Q: Two sequences to start from. Target, the DUF5655 domain-containing protein from the Terrabacteria group: MSNTNKMIGHFEDKPATQLFYEQVDDGVSHLPGGKKEVHAQASYAVKRKFLWMWAYEQTADGTLYLTVLLDEKWNHPQLHSITQVSANRWNHHVVIKDLESAQSEWLKELLQKGYLFAKK
Binder, a nanobody and the first incumbent: QVQLVESGGGLVQAGGSLRLSCGASGTNFSLLAMGWYRQASGKQRELVASITFDDDTKYADSVKGRFTISRDNAKNTVYLQMNSLKPEDTAVYYCKADNFTPPSSDVYWGQGTQVTVSS

In silico complex, binder last:
């Protein structure tokens, strides 16, 4: 039987959210040097963490939340918001509500920037 | 540290209305997911309504059409408008905040406010 993490329980009865998660996860889990941890959030690192994904237990199906950490501010109209977390560290918050967004080129670009930041 | 303070509870006749407020302090309110839960005497605490930082809402079936959750980020406050109140709505109402702004994954609860609906 699987070892169930809190995040997996948060996907209970949320097949659309789970599909979005799997699309993004497939794109980042195989990147060289990458490490994944799953607790309340799924987190991805190389030398440092750069991506967190989660769903809230109490929300309806069809929404995936994620944040990408960069050492620069990367403005894009599809971002929900950007917050500075330290002098040269910026969290880029994304809300995914459809498969097109989960597979989008702008998200792939953001994730690649996060991965390259995490390798430094 | 997030601190949550509920207000607006009280005694009201069936068919009446109340507005609950929950003020939050100690973090960036605009990135919190907020919720209202209730616990009637002798029962388990149950979700009433939730609202995420992107304004996605969810309601318990028993309150749909009667209750509305909303948030005001400028005032760091979440609201629960309760209309057409029934005696079955009698409970302690708790505010909950989920802070999932990385690296955080913390959950906070308020102390509760009593709502009593008389027939």
């Amino acid at each position: 039987m699987s070892n169930t993490n809190k995040m997996i329980g948060h996907f209970e009865d949320k097949p659309a959210t789970q599909l979005f998660y799997e699309q993004v996860d497939d794109g980042v889990s195989h990147l060289p040097g990458g490490k994944k941890e799953v607790h309340a959030q799924a987190s991805y690192a190389v030398k440092r963490k750069f991506l967190w994904m989660w769903a809230y237990e109490q929300t309806a199906d069809g929404t995936l939340y994620l944040t990408v950490l960069l050492d620069e501010k990367w403005n894009h109209p599809q971002l929900h918001s950007i917050t500075q977390v330290s002098a040269n560290r910026w969290n880029h918050h994304v809300v995914i509500k459809d498969l097109e967004s989960a597979q989008s080129e702008w998200l792939k670009e953001l994730l690649q920037k996060g991965y390259l930041f995490a390798k430094k | 540290q997030v601190q949550l303070v509920e207000s607006g509870g009280g005694l009201v006749q069936a068919g009446g209305s109340l507005r609950l407020s929950c003020g939050a302090s100690g973090t960036n309110f605009s990135l919190l997911a907020m919720g209202w839960y209730r616990q009637a005497s002798g029962k388990q605490r149950e979700l009433v309504a939730s609202i995420t930082f992107d304004d996605d809402t969810k309601y318990a079936d028993s309150v749909k059409g009667r209750f509305t959750i909303s948030r005001d980020n400028a005032k760091n406050t979440v609201y629960l408008q309760m209309n057409s109140l029934k005696p079955e709505d009698t409970a302690v109402y708790y505010c909950k905040a989920d802070n999932f702004t990385p690296p955080s994954s913390d959950v906070y609860w308020g102390q509760g406010t009593q709502v009593t609906v008389s027939s």
Where do they meet?

A: Everything here is computed, the structures as well as the verdicts on binding; no laboratory measurement supports any of it, and whether any variant really binds is unknown. Both chains are numbered sequentially, so antibody numbering schemes don't apply. In the model, the nanobody covers a patch of target strands carrying W52, W54, Y65, T67, H80, N91, H93 and V95, edged by the loop from A55 to T63, with H10, A40, Q41 and K97 around it. CDR2 lies over Y65, H80, V95 and K97, while CDR3 reaches the tryptophans and H10.

Q: Take A33Y + D55G + S104P. In the incumbent, A33 in CDR1 rests on target Y56, D55 in CDR2 has no steady contact, and S104 in CDR3 only grazes Q41. Is this variant predicted to be a stronger or weaker binder than the incumbent?

A: Weaker, by prediction, so the incumbent stays. Y33 still sits against Y56, and positions 55 and 104 gain nothing. T101 picks up W54 and H93, but T52 loses its hydrogen bond to Y65. That lost polar contact may matter; the three mutations can't be separated.

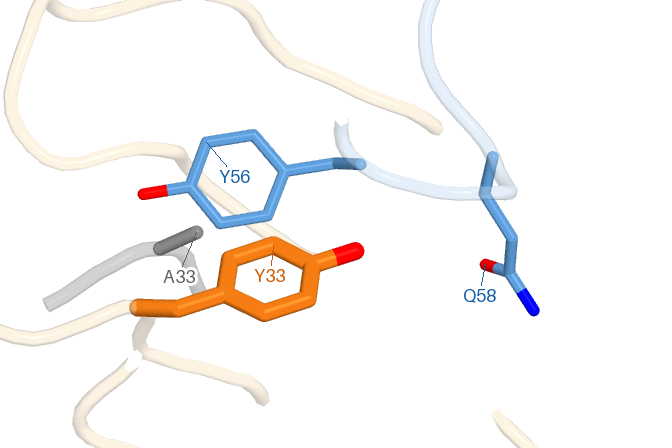
Close-up of A33Y with target residues Y56 and Q58; the old side chain is gray, the new one orange and the target blue. In every panel, a dashed line is a polar contact in that particular model; the discussion ignores those that don't recur across predictions.

Q: Next, F53M + D98E + P102H. F53 in CDR2 lies against Y65, H80 and V95. In CDR3, D98 touches Y56 and hydrogen-bonds Q58, while P102 nestles against W52, W54 and T67, its backbone bonded to N91. I'm deciding whether to order this variant. Is it expected to bind better or worse than the incumbent?

A: Worse; predicted binding drops, and the incumbent is unchanged. The nanobody shifts on the target. M53 loses V95, E98 ends up near E57, another acid, and H102 gives up the tryptophans for a backbone hydrogen bond to Q41. Like charges at 98 and lost nonpolar contact at 102 are plausible causes, but the blame can't be divided.

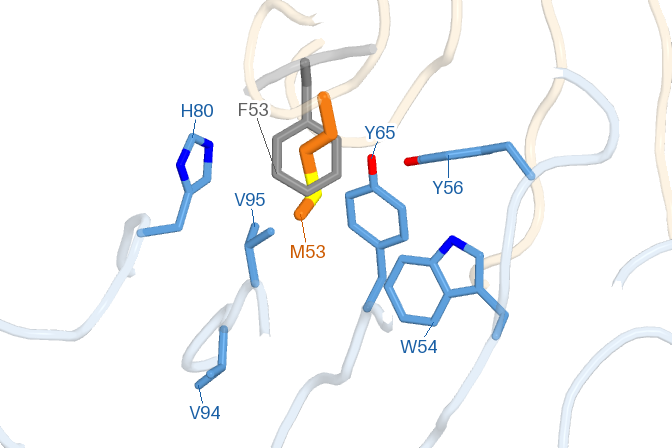
Close-up of F53M with target residues W54, Y56, Y65, H80, V94 and V95.

Q: How about S50T + P102L? S50 in CDR2 just brushes Q58, and P102 still has W52, W54, T67 and N91. Is the predicted effect on affinity enhancing, neutral or detrimental?

A: Detrimental, and strongly so in the prediction; neither mutation is kept. The model finds no bound arrangement it can trust, so there are no new contacts to read. Leucine is nonpolar like proline, so polarity alone doesn't explain the drop.

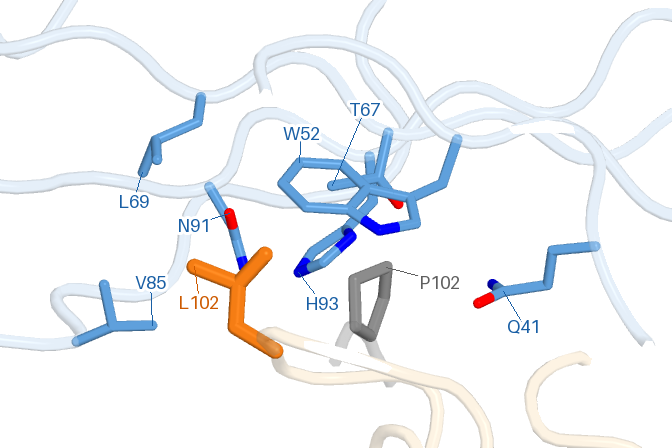
Close-up of P102L with target residues Q41, W52, T67, L69, V85, N91 and H93.

Q: Then D54N + S105A + V107T. D54 in CDR2 hydrogen-bonds Y65, touches V95 and forms a salt bridge with K97. In CDR3, S105 skims A40 and Q41, and V107 has no steady contact. Is this variant predicted to be worse at binding than the incumbent?

A: No, it's better, and by a large predicted margin. All three mutations carry forward in a new incumbent. N54 keeps Y65 and V95, and the salt bridge to K97 passes to neighboring D56. S50's side chain now hydrogen-bonds the backbone of Q58, and T101 reaches H93, though K58 lets go of Q58. Perhaps a neutral amide serves Y65 well enough once D56 answers the lysine, but the three arrive together and none earns sole credit.

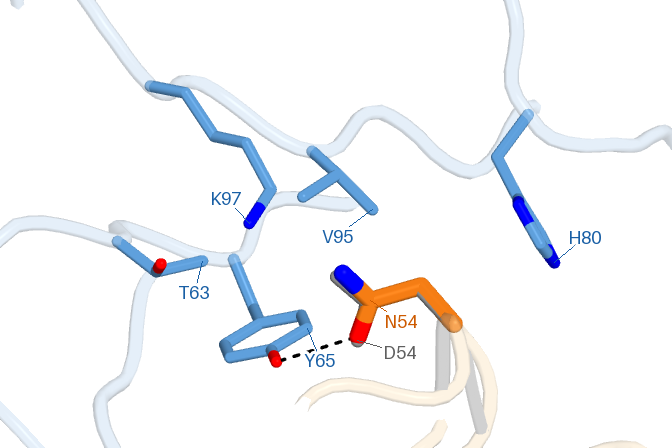
Close-up of D54N with target residues T63, Y65, H80, V95 and K97.

Q: On that incumbent, A33V + T101R + P102Y. A33 touches Y56, T101 sits on W54 and H93, and P102 holds W52, W54, T67 and N91. Is the variant predicted to be a poorer binder than the incumbent?

A: Yes, a much poorer binder by prediction, so the incumbent stands. No dependable placement emerges, which leaves the cause open. One inference is that a large, charged arginine suits the surface around W54 and H93 less well than a small threonine.

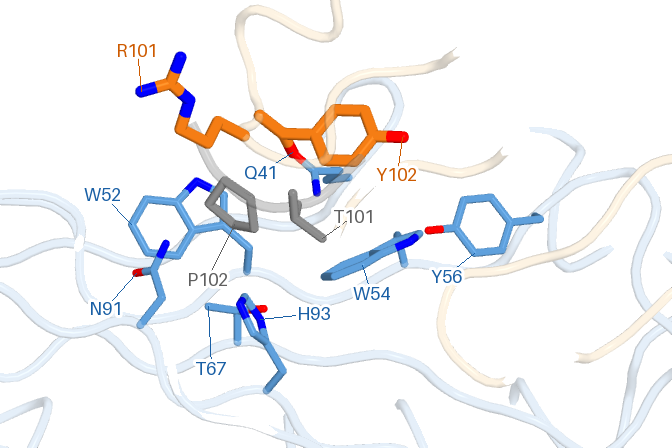
Close-up of P102Y and T101R with target residues Q41, W52, W54, Y56, T67, N91 and H93.

Q: Now A33V + S50Y, with A33 on Y56 and S50's side chain hydrogen-bonded to the backbone of Q58. Is this one predicted to be stronger or weaker than the incumbent?

A: Neither; the prediction puts it about level, and the incumbent is retained. V33 keeps Y56. Y50 covers Q58 and T59 and hydrogen-bonds the backbone of A60, while L47 loses Q58 and T52 loses Y56 and its bond to Y65. Gains and losses may roughly cancel. A33V is evidently tolerable in this pairing.

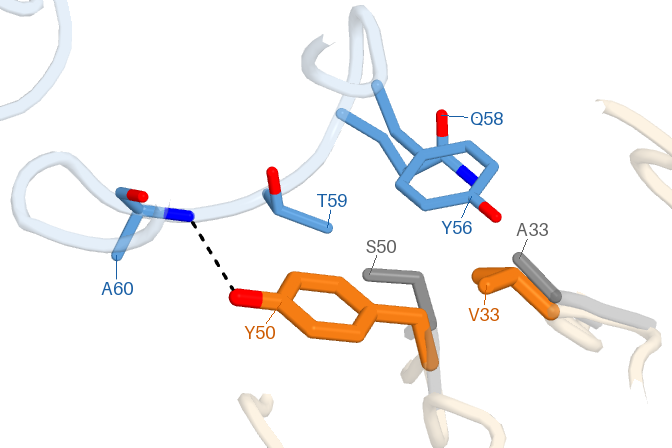
Close-up of S50Y and A33V with target residues Y56, Q58, T59 and A60.

Q: A single mutation, F100V. F100 in CDR3 lies against H10, A40, W54 and Y56, and its backbone hydrogen-bonds Q41. I'm weighing whether to order it. Is it expected to bind better or worse than the incumbent?

A: Worse, with a large predicted drop, so F100 stays. The model can't place this variant confidently. Since nothing else changes, the loss belongs to this mutation. Valine is smaller and not aromatic, so it probably can't cover the same surface.

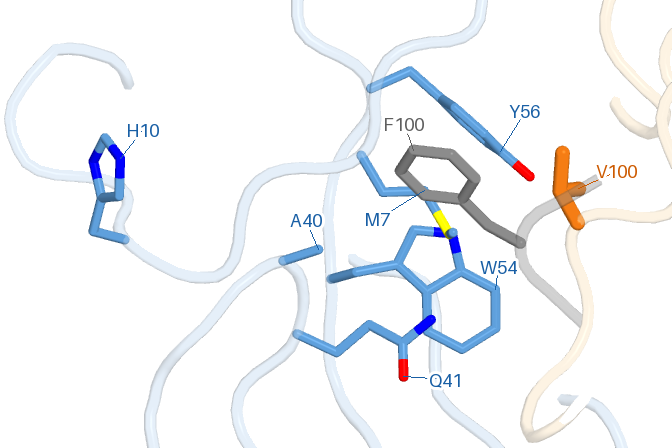
Close-up of F100V with target residues M7, H10, A40, Q41, W54 and Y56.

Q: Three in CDR2: T52D + F53L + K58R. T52 touches Y56 and Y65 and hydrogen-bonds Y65, F53 spans Y56, Y65, H80 and V95, and K58 leans on T59. Enhancing, neutral or detrimental to predicted affinity?

A: Detrimental, again by a wide predicted margin; none is adopted. Yet R58 gains contacts with Q58, T59 and A60, and D52 still bonds Y65. L53 keeps Y65 and H80 but loses Y56 and V95, and N54 lets go of Y65. The lost aromatic ring at 53 may contribute, though these contacts don't account for so large a fall.

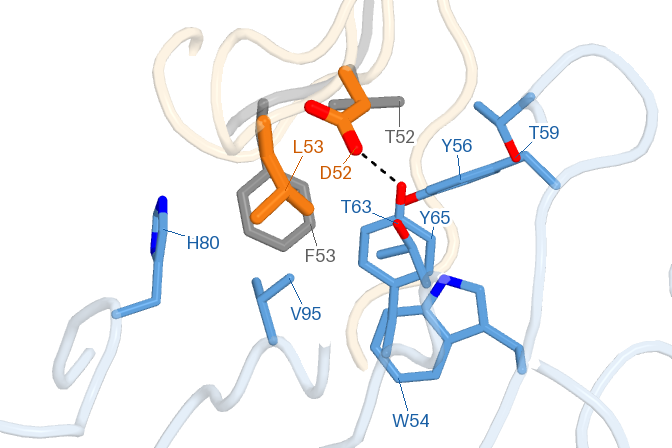
Close-up of F53L and T52D with target residues W54, Y56, T59, T63, Y65, H80 and V95.

Q: K58N alone, then. K58 touches only T59. Is this variant predicted to be worse at binding than the incumbent?

A: No, it's predicted to be better, and N58 goes into the new incumbent. Its side chain hydrogen-bonds the backbone of Q58, and K96 in CDR3 gains a hydrogen bond to Q58. A short, neutral, polar side chain probably suits this polar loop.

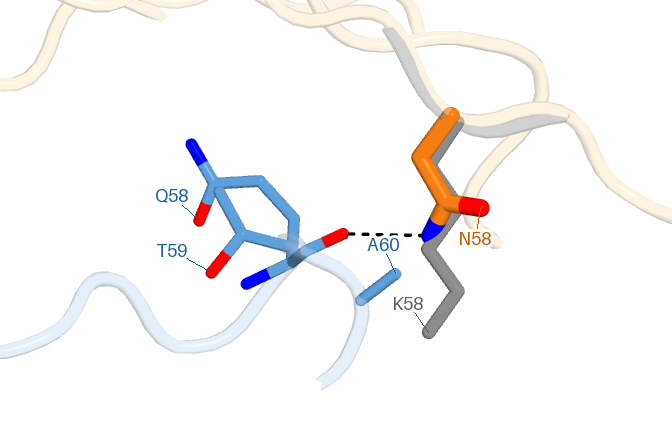
Close-up of K58N with target residues Q58, T59 and A60.

Q: With N58 in place, F100V + D106Y. F100 has H10, A40, W54, Y56 and the Q41 backbone bond; D106 has no steady contact. Is this predicted to be a poorer binder than the incumbent?

A: Yes, far poorer in the prediction, and the incumbent holds. V100 keeps W54, Y56 and the bond to Q41 but loses H10 and A40. Y106 finds no steady contact, K96 loses Q58 and T101 loses H93. The smaller side chain at 100 is the likelier cause, given the earlier single mutation.

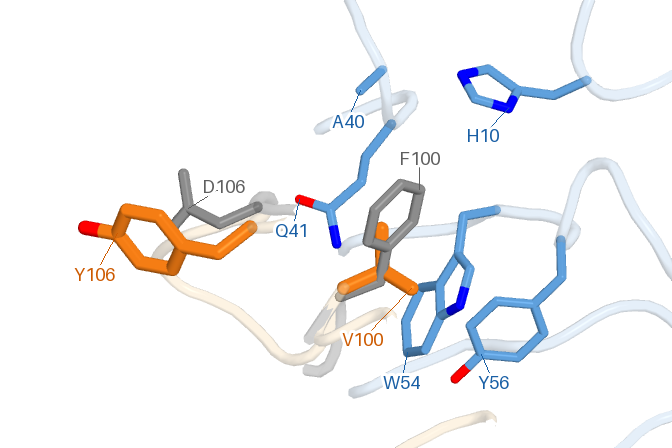
Close-up of F100V and D106Y with target residues H10, A40, Q41, W54 and Y56.

Q: And F100V + S104T? F100's contacts are as before, and S104 grazes Q41. Stronger or weaker than the incumbent, by prediction?

A: Weaker, by a large predicted step; neither mutation is kept. No reliable pose appears. The added methyl group at 104 offers no visible remedy for the lost aromatic ring.

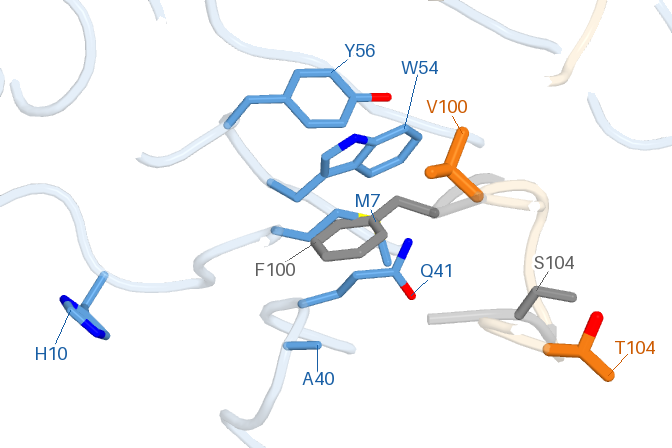
Close-up of F100V and S104T with target residues M7, H10, A40, Q41, W54 and Y56.

Q: Suppose lysine returns as well: N58K + F100V + S104T. N58 bonds the backbone of Q58, and F100 and S104 are as just described. Is it expected to bind better or worse than the incumbent?

A: Worse, and the predicted drop is large, so N58, F100 and S104 remain. Once more the model settles on no clear placement. Valine at 100 seems costly with either residue at 58.

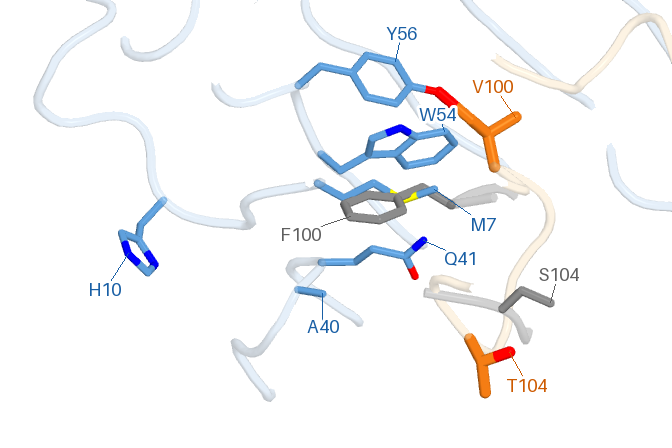
Close-up of F100V and S104T with target residues M7, H10, A40, Q41, W54 and Y56.

Q: F100V by itself on the N58 incumbent, where F100 still covers H10, A40, W54 and Y56 and bonds Q41. Enhancing, neutral or detrimental to predicted affinity?

A: Detrimental, with a large predicted loss; F100 stays. This time there are contacts to read: V100 keeps W54 and Y56 but misses H10, A40 and Q41. K96 loses its salt bridge with E57 and its bond to Q58, and D98 loses Y56. Valine's smaller size again fits the result.

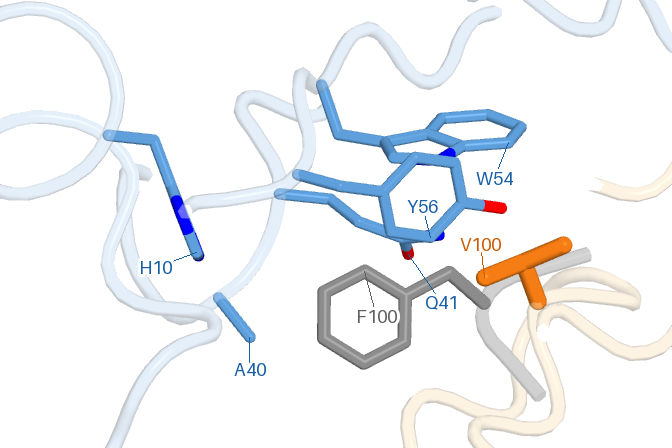
Close-up of F100V with target residues H10, A40, Q41, W54 and Y56.

Q: N58K + N99L. N58 bonds the backbone of Q58, and N99 in CDR3 has no steady contact. Is this variant predicted to be worse at binding than the incumbent?

A: No, it's predicted to be better, and both K58 and L99 carry forward. K58 touches T59 and A60. L99 meets nothing steadily, but L31 gains W54 and a backbone bond to Y56, and Y37 bonds Q58. K96 loses Q58. The new incumbent differs from the D54N + S105A + V107T variant only by N99L, so leucine looks favorable there, though its own contacts don't show why.

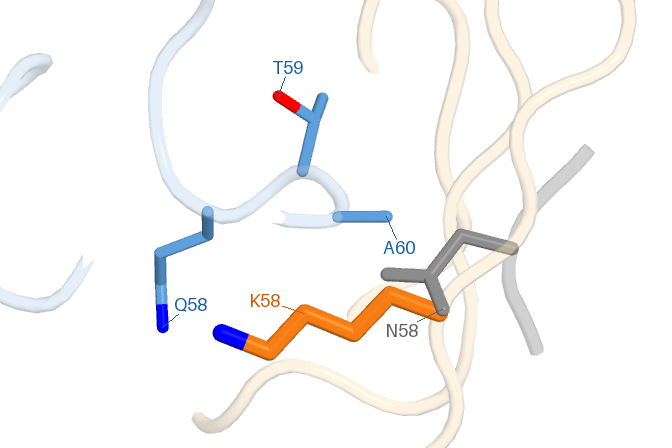
Close-up of N58K with target residues Q58, T59 and A60.

Q: On this incumbent, S50I + T52G. S50's side chain bonds the backbone of Q58; T52 touches T59 and bonds Y65. Is it predicted to be a poorer binder than the incumbent?

A: Yes, far poorer by prediction, and both residues stay. The model gives no credible pose. Neither isoleucine's nor glycine's side chain can hydrogen-bond, so the lost polar contacts are a reasonable suspect.

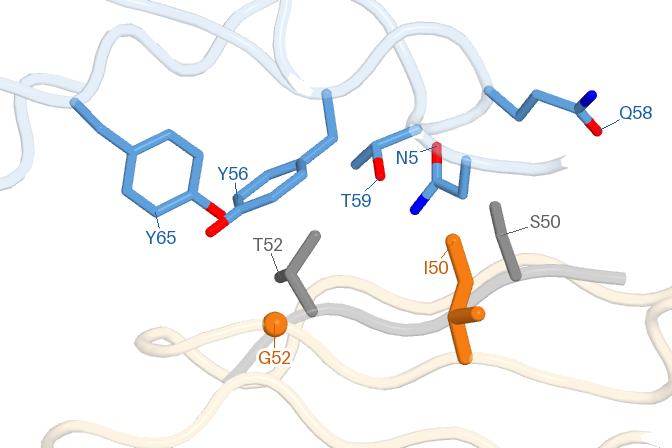
Close-up of T52G and S50I with target residues N5, Y56, Q58, T59 and Y65.

Q: T52N + N54G + A105P? T52 has T59 and Y65, N54 hydrogen-bonds and touches Y65, and A105 rests on Q41. Stronger or weaker than the incumbent, by prediction?

A: Weaker, with a large predicted fall; the incumbent is untouched. Again there is no trustworthy placement. Glycine has no side chain to bond Y65, which may be part of it, but the three mutations can't be told apart.

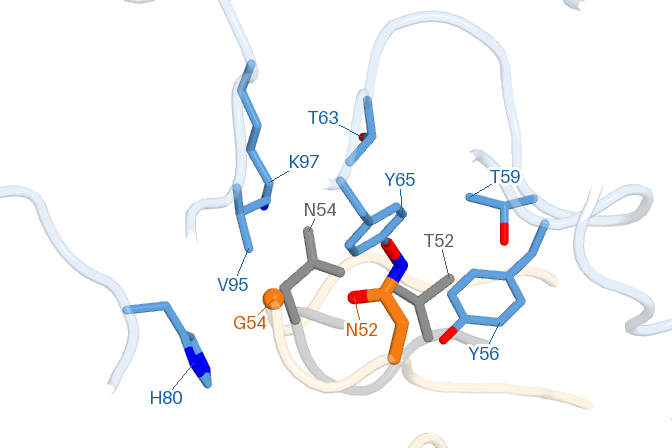
Close-up of T52N and N54G with target residues Y56, T59, T63, Y65, H80, V95 and K97.

Q: Finally in CDR2, D56P. D56 hydrogen-bonds T63 and forms the salt bridge with K97. Is it expected to bind better or worse than the incumbent?

A: Worse, by a large predicted margin, so D56 stays. The nanobody shifts, and P56 touches only A60. D55 picks up T63 and N54's backbone bonds K97, but L31 loses W54 and Y37 loses Q58. Proline has no charge to offer K97, the likeliest reason.

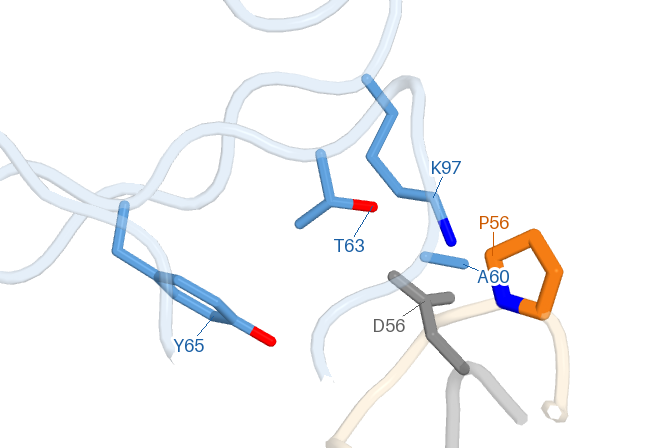
Close-up of D56P with target residues A60, T63, Y65 and K97.

Q: So which design comes out best?

A: The N58K + N99L variant, predicted to bind far more strongly than the starting nanobody. It differs from the start by D54N, N99L, S105A and V107T, with the original K58 restored. Its sequence: QVQLVESGGGLVQAGGSLRLSCGASGTNFSLLAMGWYRQASGKQRELVASITFNDDTKYADSVKGRFTISRDNAKNTVYLQMNSLKPEDTAVYYCKADLFTPPSADTYWGQGTQVTVSS

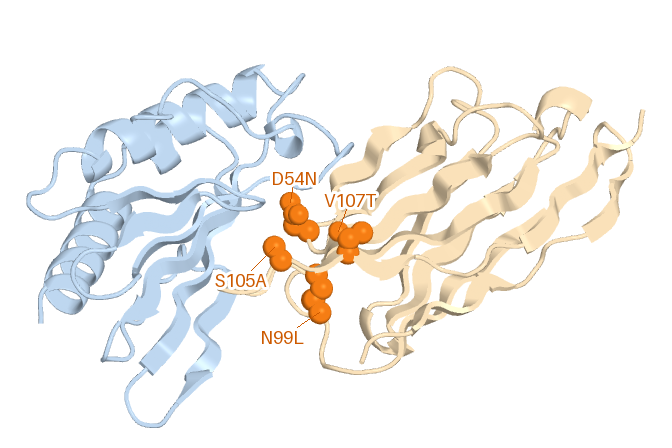
The whole final complex, target pale blue and binder pale orange, with the side chains that differ from the start as orange spheres.

Q: What does this target want from a binder?

A: The predictions favor a large aromatic at binder position 100, over H10, A40, W54 and Y56; valine fails there alone and in company. They favor an acid at 56 to pair with K97, and proline is a poor substitute. Phenylalanine at 53 suits Y65, H80 and V95, and proline at 102 suits the tryptophans; every replacement tried at either does worse, though always alongside other mutations. Threonine at 52 and asparagine at 54 supply polar contacts to Y65, with the same caution about bundled evidence.

Position 58 is more forgiving: asparagine helps on its own, and lysine works beside L99. Serine at 50 can give way to tyrosine when A33V comes too, at no predicted cost. Leucine at 99 is favored for reasons the contacts don't reveal. What to avoid, then, is shrinking the aromatic at 100 or removing the charge at 56, and, more tentatively, disturbing 52, 53 or 102.